How do you grip a protein surface where the greasy spots are small and scattered among charges? That is the problem posed by this site on a lipid/polyisoprenoid-binding YceI-like domain-containing protein from Actinomycetes. A leucine, a tyrosine and prolines sit among acidic side chains and arginines, and any charge a binder buries needs a partner to replace the water it loses.

The target sequence: MSEDTFPRATPGTYRLDPIHSTVGISAMHKISRFRSGVAEFDATLEVDDSGEMTLNGSARAASIQVKNDEQYTHLQSPEFFDALRHPTVQFRSTSVTLADDETLVVIGDLTARGHTERVELRGRLLYVADDSHATERVGIDLETVIDRRRFGVTWNQRLPGGRYALSNEVTLTAEFELPKAKV

The starting design, a 91-residue minibinder that meets the site with two helices: LSKAEQEEKLFQAKLLKQIFNVGTKNHKKKMKNPKMKKILEYIYVAGKEVKEILKEAKQKLKEAGQKNPELEREIDEALEAMEKFFKLMDQ

Structure prediction before any mutation:
């Protein structure tokens, strides 16, 4: 326990509660922000005996929540996710650093569309348990901004006046609740 | 196929079924839109490539004596959705 007295997650496996978790994606499209959820995802936090943490996650490209059929189909095409060949977006942490003030920095490898790129996510980690530690859980929120071109996603459309329709920056968000798995 | 491979193939089959059902929906109208036509043509080419992968997965289950009725059903439904879409594109 640090001298700042925020409790830290105990060794074990913490698995996603999908009911209380979200994954989101956004980017600027023309003059407004496109925002969508990703409905099918998973995450696992492992805490070893030394307190070192490993975060892994995955999401299904086809579960992106868009209402427009044309937009949905385009997002699954080779111009975007190429989901027929690469159905899963995956993340594997290489470094998880939790500061005494609950600030979380996660560095790891994001794989999408067959491209693996190092990314840095920032946010917070909160550990909560009852007095007996019979109910332990971790709350994580994380955000990053990536350049979609690193994943070979270069589709754009030049608009009248010389502007481009879609930003290269994509914001990824995750809000996870991860109860500790029983042994 | 390992348990993990079966779970991945199940998800892939559901994905393929969804994408190709969407591609078939209102197909005639979609083909009149040049941007949508190009997107459907991308899906057609990609679909031809991955169809054999899905057929191979089903064959591997059979050869190994593995019983996974949900996976087999989802593969069959995905293959059916893909063929329906291919027939529309080939017209």
């Amino acid at each position: 326990m640090s001298e700042d007295t925020f409790p830290r997650a105990t060794p074990g496996t913490y698995r996603l509660d999908p009911i209380h978790s979200t994954v989101g994606i956004s980017a600027m499209h023309k003059i407004s922000r496109f925002r969508s959820g990703v409905a099918e995802f998973d995450a696992t936090l492992e805490v070893d005996d030394s307190g070192e943490m490993t975060l892994n996650g995955s999401a299904r490209a086809a579960s992106i929540q868009v209402k427009n059929d044309e937009q949905y189909t385009h997002l699954q095409s080779p111009e975007f996710f190429d989901a027929l060949r690469h159905p899963t977006v995956q993340f594997r942490s290489t470094s998880v650093t939790l500061a005494d003030d609950e600030t979380l920095v996660v560095i790891g490898d994001l794989t999408a569309r067959g491209h693996t790129e190092r990314v840095e996510l920032r946010g917070r980690l909160l550990y909560v348990a009852d007095d007996s530690h019979a109910t332990e859980r971790v709350g994580i929120d994380l955000e990053t901004v990536i350049d979609r071109r690193r994943f070979g996603v270069t589709w754009n459309q030049r608009l009248p006046g010389g502007r481009y329709a879609l930003s290269n920056e994509v914001t990824l968000t995750a809000e996870f609740e991860l109860p500790k798995a029983k042994v | 196929l390992s348990k993990a491979e079966q779970e991945e193939k199940l998800f892939q089959a559901k994905l393929l079924k969804q994408i190709f059902n969407v591609g078939t929906k209102n197909h005639k109208k979609k083909m009149k839109n040049p941007k949508m036509k190009k997107i459907l043509e991308y899906i057609y080419v990609a679909g031809k490539e991955v169809k054999e992968i899905l057929k191979e997965a089903k064959q591997k289950l059979k050869e190994a004596g593995q019983k996974n009725p949900e996976l087999e059903r989802e593969i069959d439904e995905a293959l059916e959705a893909m063929e329906k879409f291919f027939k529309l594109m080939d017209q």

Every structure and outcome here comes from computation, with no laboratory measurement behind it. Each mutant is built on the current lead, the best design so far, and replaces it only by ranking higher.

Relative to the starting design, Q18E probably binds worse. Gln18, on the binder's first helix, lies against the target's Tyr72 and hydrogen-bonds to it. The glutamate version cannot be placed reliably, so repulsion from the target's nearby Asp69 is only a guess.

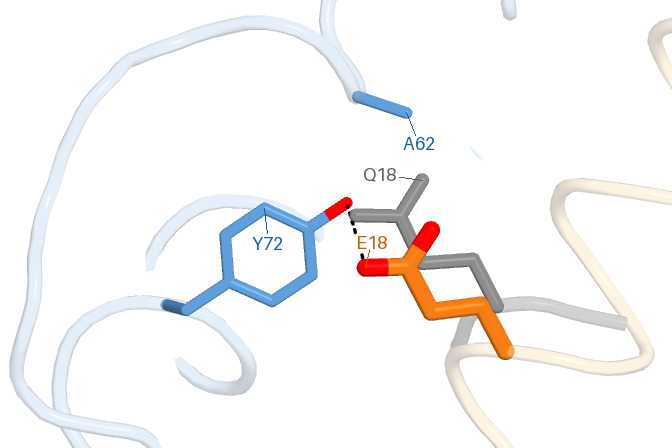
Q18E beside target Ala62 and Tyr72, with the old side chain gray, the new one orange and target residues blue. These views use one predicted model apiece and draw its polar contacts as dashes; the text counts only contacts that most of the models share.

M36K on the binder: predicted binding goes down. Met36, on the second helix, rests against the target's Glu70 and Thr73. There is no trustworthy geometry for the lysine, but the spot may prefer a nonpolar side chain despite the neighboring acid.

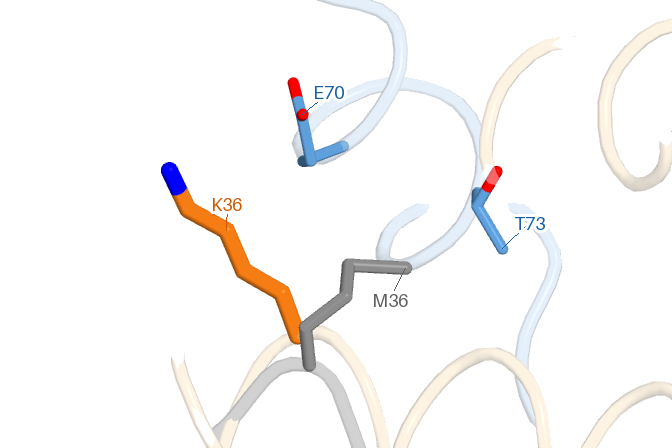
M36K beside target Glu70 and Thr73.

Applied to the current lead, Q18R is predicted to be about neutral. Arginine gives up the hydrogen bond to the target's Tyr72 but still leans on the ring. That bond therefore looks dispensable, though a new salt bridge from binder Lys38 to target Glu79 may compensate.

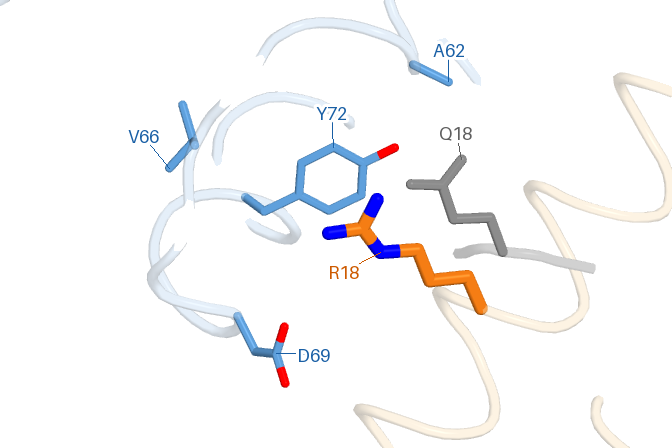
Q18R among target Ala62, Val66, Asp69 and Tyr72.

Let's talk about K37R. It hardly changes modelled binding. Neither side chain makes lasting contact with the target from this second-helix position, and the charge stays the same.

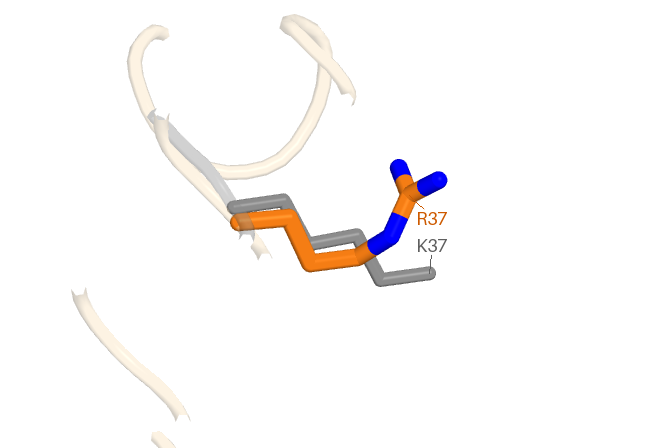
K37R, with no target residue close enough to draw.

When you put M36P into the binder, predicted affinity holds. Proline keeps the contact with the target's Glu70 while letting go of Thr73. Like methionine and unlike lysine, it is nonpolar, which may be why it is tolerated.

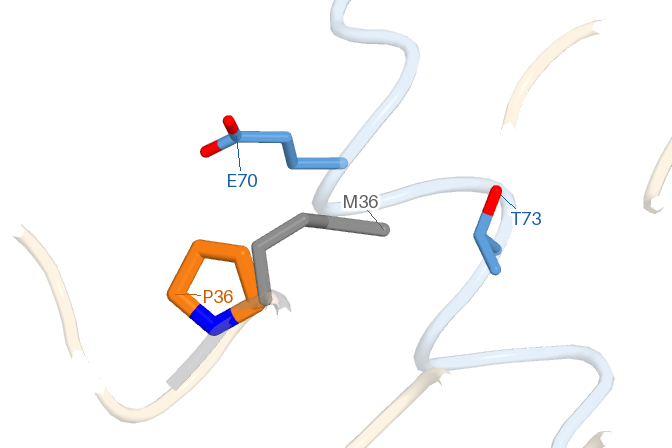
M36P beside target Glu70 and Thr73.

The thing to know about K30W is that it greatly strengthens the predicted interaction. Lys30, on the binder's first helix, only grazes the target's Asp69. Tryptophan spreads across target Asp69, Glu70 and Thr73 and hydrogen-bonds to Glu70. This acidic stretch apparently gains more from a broad ring than from a flexible positive charge. The mutant becomes the current lead.

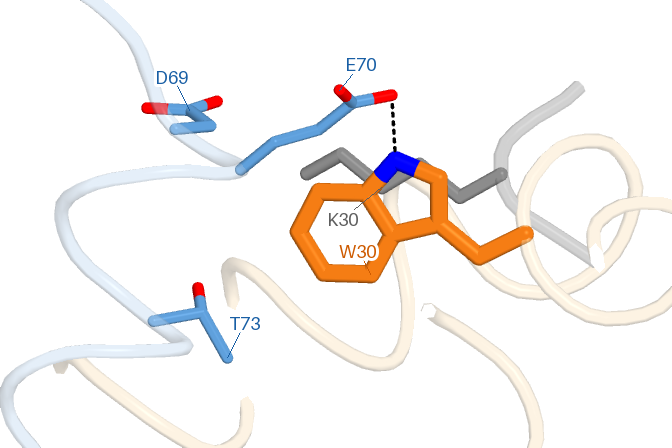
K30W beside target Asp69, Glu70 and Thr73.

Relative to the current lead, I39W probably binds far worse. On the binder's second helix, Ile39 sits against target Thr73 and His74, whereas tryptophan meets Thr73, Gln76 and Ser77. Meanwhile, the first helix loses contacts with the target's Tyr72 and Leu84, suggesting that the extra bulk disturbs the wider fit.

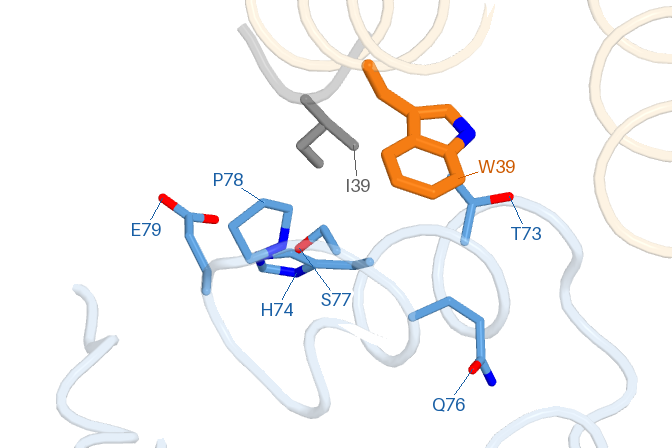
I39W near target Thr73, His74, Gln76 and Ser77.

I19Y on the binder: computed binding drops sharply. Ile19, on the first helix, nestles among the target's Tyr72, Gln76 and Leu84. Tyrosine trades Tyr72 for Thr73 and hydrogen-bonds to its backbone, but binder Gln18, Ile39 and Ile43 all lose contacts. The ring is likely too large for this central position.

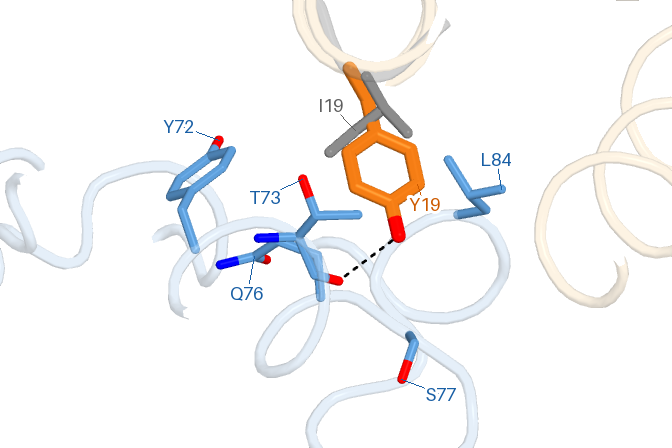
I19Y among target Tyr72, Thr73, Gln76 and Leu84.

Applied to the current lead, N26V strongly disfavors predicted binding. The binder's Asn26, on the first helix, just brushes target Asp69, and valine just brushes Glu70. Such faint contacts don't explain so large an effect. Binder Gln12, Leu15 and Ile19 also lose contacts, so valine, a mediocre helix former, may shift how the helix sits.

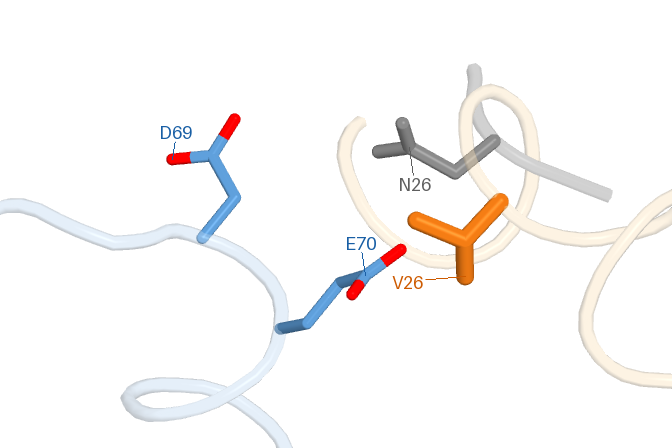
N26V near target Asp69 and Glu70.

Let's talk about F11Y+F20M. The pair helps modelled binding and is carried forward. On the binder's first helix, Tyr11 lies against target Arg60 and Pro87 just as phenylalanine does, while Met20 has much less contact with target Leu84 than Phe20. Binder Leu15 now reaches that leucine, hinting at repacking, but this mutant alone can't tell us which mutation matters.

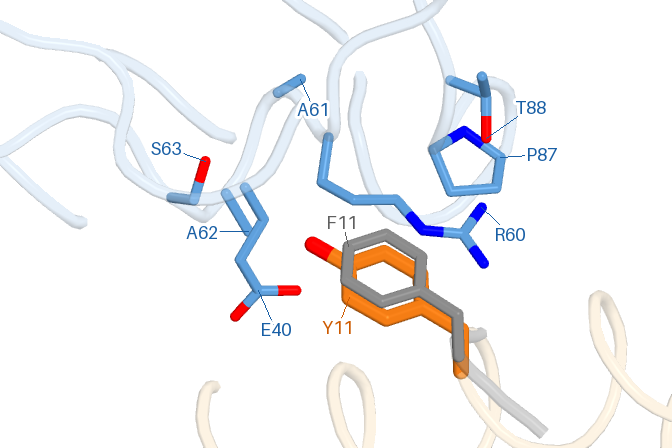
F11Y near target Glu40, Arg60, Pro87 and Thr88.

When you put V22T+A46Y into the binder, predicted affinity falls. Threonine keeps valine's first-helix contact with target Asp69. On the second helix, Ala46 sits against target Leu84, while tyrosine reaches Pro78 and Arg85 instead, and binder Ile39, Ile43 and Glu49 lose contacts. Crowding is plausible, though either mutation could be responsible.

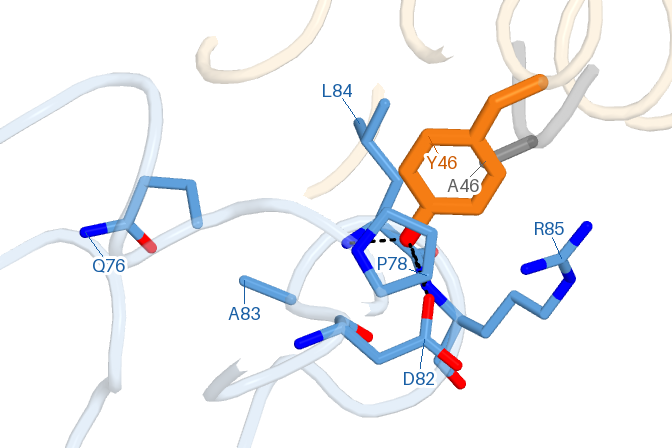
A46Y near target Pro78, Leu84 and Arg85.

The thing to know about Y11F is that it leaves the predicted interaction about the same. Phenylalanine stays against the target's Arg60, though it loses Pro87. The hydroxyl seems to add little here, which points to F20M as the likelier source of the earlier pair's gain. The current lead keeps Tyr11.

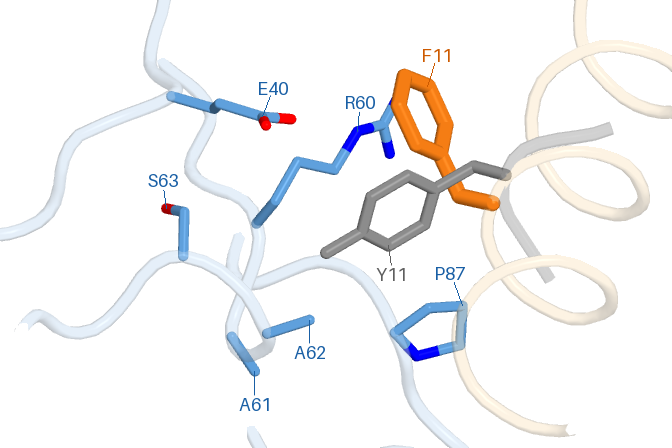
Y11F near target Glu40, Arg60 and Pro87.

Relative to the current lead, K38E probably binds about the same. Lys38, on the binder's second helix, only skims target Glu79, and glutamate finds no steady partner. The position seems too peripheral for a charge reversal to matter.

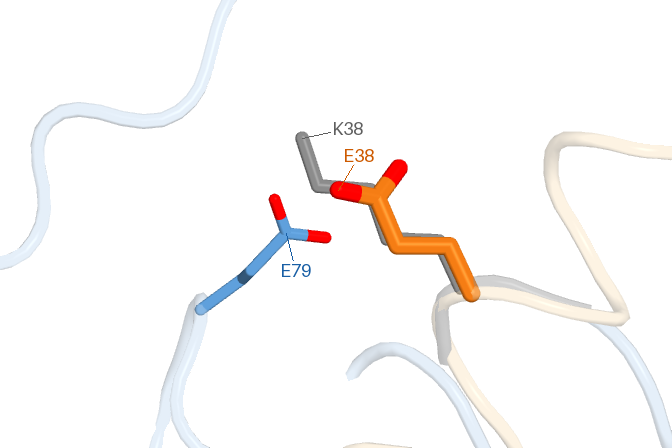
K38E near target Glu79.

E7K on the binder: predicted binding goes up, and the mutation is kept. Glu7, early in the first helix, scarcely reaches target Arg60, and lysine makes no lasting contact, so direct interactions don't explain the gain. The helix may settle differently, since binder Tyr11, Gln12 and Ile19 pick up target Thr88, Pro87 and Tyr72, respectively, although other contacts lapse.

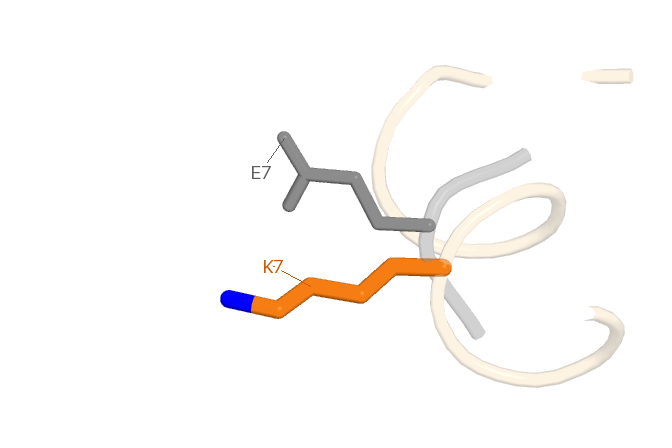
E7K, with no target residue near enough to show.

Applied to the current lead, Q12R+Q18K is expected to disfavor binding. Both sit on the binder's first helix. Arg12 keeps glutamine's contact with target Pro87 and its hydrogen bond to the Leu84 backbone, adding another to the Arg85 backbone. Lys18 stays against target Tyr72, while binder Tyr11 loses target Thr88. These contacts offer no clear explanation, and neither mutation can be singled out.

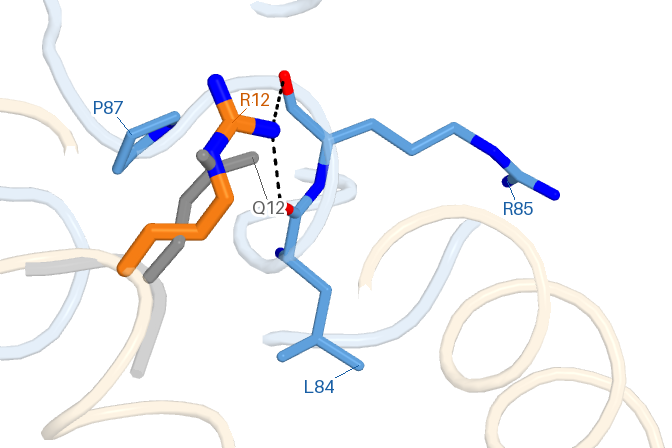
Q12R beside target Leu84, Arg85 and Pro87.

Let's talk about L15S. It helps predicted binding and joins the current lead. Leu15, on the binder's first helix, touches target Ala62, Ala83 and Leu84, and serine exchanges all that for a hydrogen bond to Arg60. Binder Lys7 now forms a salt bridge with target Asp42 and a hydrogen bond with Ser58. The smaller side chain may let this end of the helix approach its polar partners.

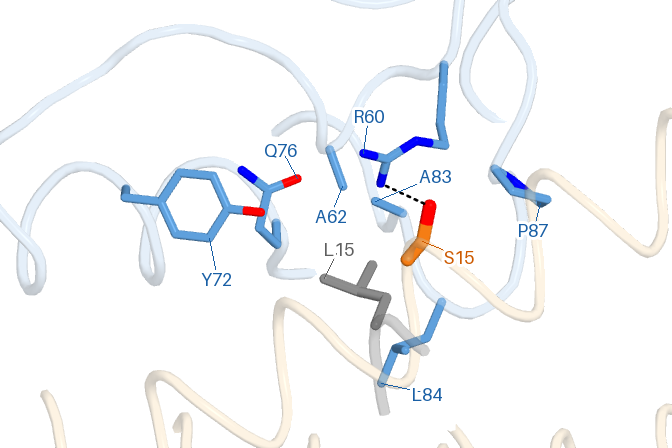
L15S among target Arg60, Ala62, Ala83 and Leu84.

When you put Y42R into the binder, computed affinity holds, so Tyr42 stays. From the second helix, tyrosine rests on the target's Pro78 and Arg85 and hydrogen-bonds to Asp82 and Arg85. Arginine keeps Pro78 and forms a salt bridge with target Glu79, apparently an even trade.

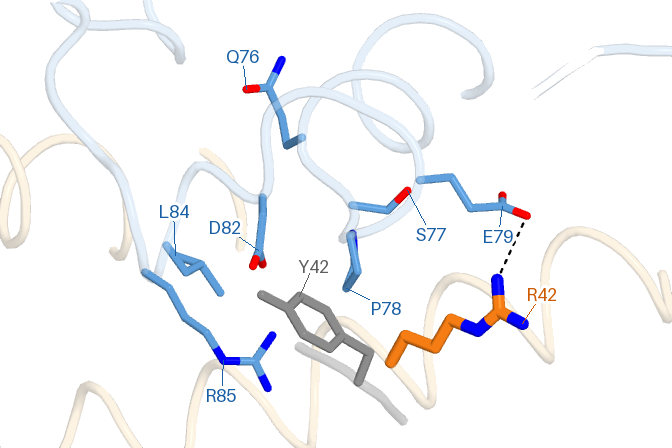
Y42R near target Pro78, Glu79, Asp82 and Arg85.

The best design overall carries E7K+F11Y+L15S+F20M+K30W. Its interface is modelled with confidence, and it is predicted to bind far better than the start.

Its sequence: LSKAEQKEKLYQAKSLKQIMNVGTKNHKKWMKNPKMKKILEYIYVAGKEVKEILKEAKQKLKEAGQKNPELEREIDEALEAMEKFFKLMDQ

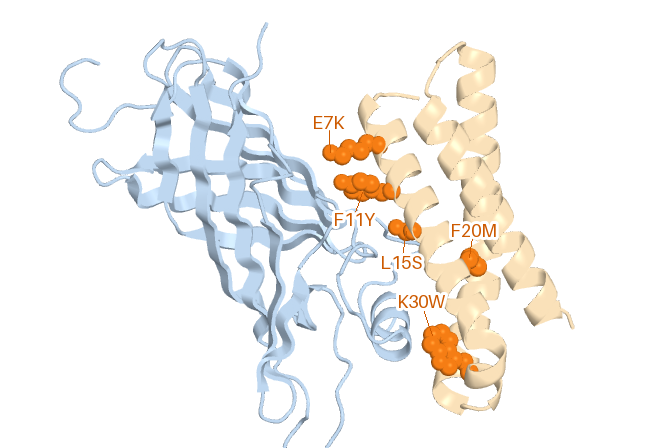
The final complex, with the target pale blue, the binder pale orange and side chains that differ from the start as orange spheres.

So what does this target want? Above all, the predictions favor tryptophan at binder position 30, covering the target's Asp69, Glu70 and Thr73. Toward the other end of that helix, they favor a small polar residue at 15 and an aromatic ring at 11, both facing target Arg60, with lysine at 7 near target Asp42. In between, binder Leu16, Ile19, Ile43, Ala46 and Val50 form a nonpolar cradle for target Leu84, and methionine seems preferable to phenylalanine at 20. There is some freedom elsewhere on the binder: glutamine or arginine at 18, methionine or proline at 36, and tyrosine or arginine at 42.

The predictions argue against replacing the binder's Ile19 or Ile39 with large rings, and against glutamate at 18, valine at 26 and lysine at 36. V22T+A46Y and Q12R+Q18K are disfavored as pairs. At this site, added bulk appears to pay where it covers new target surface, and to cost where the helices already fit closely.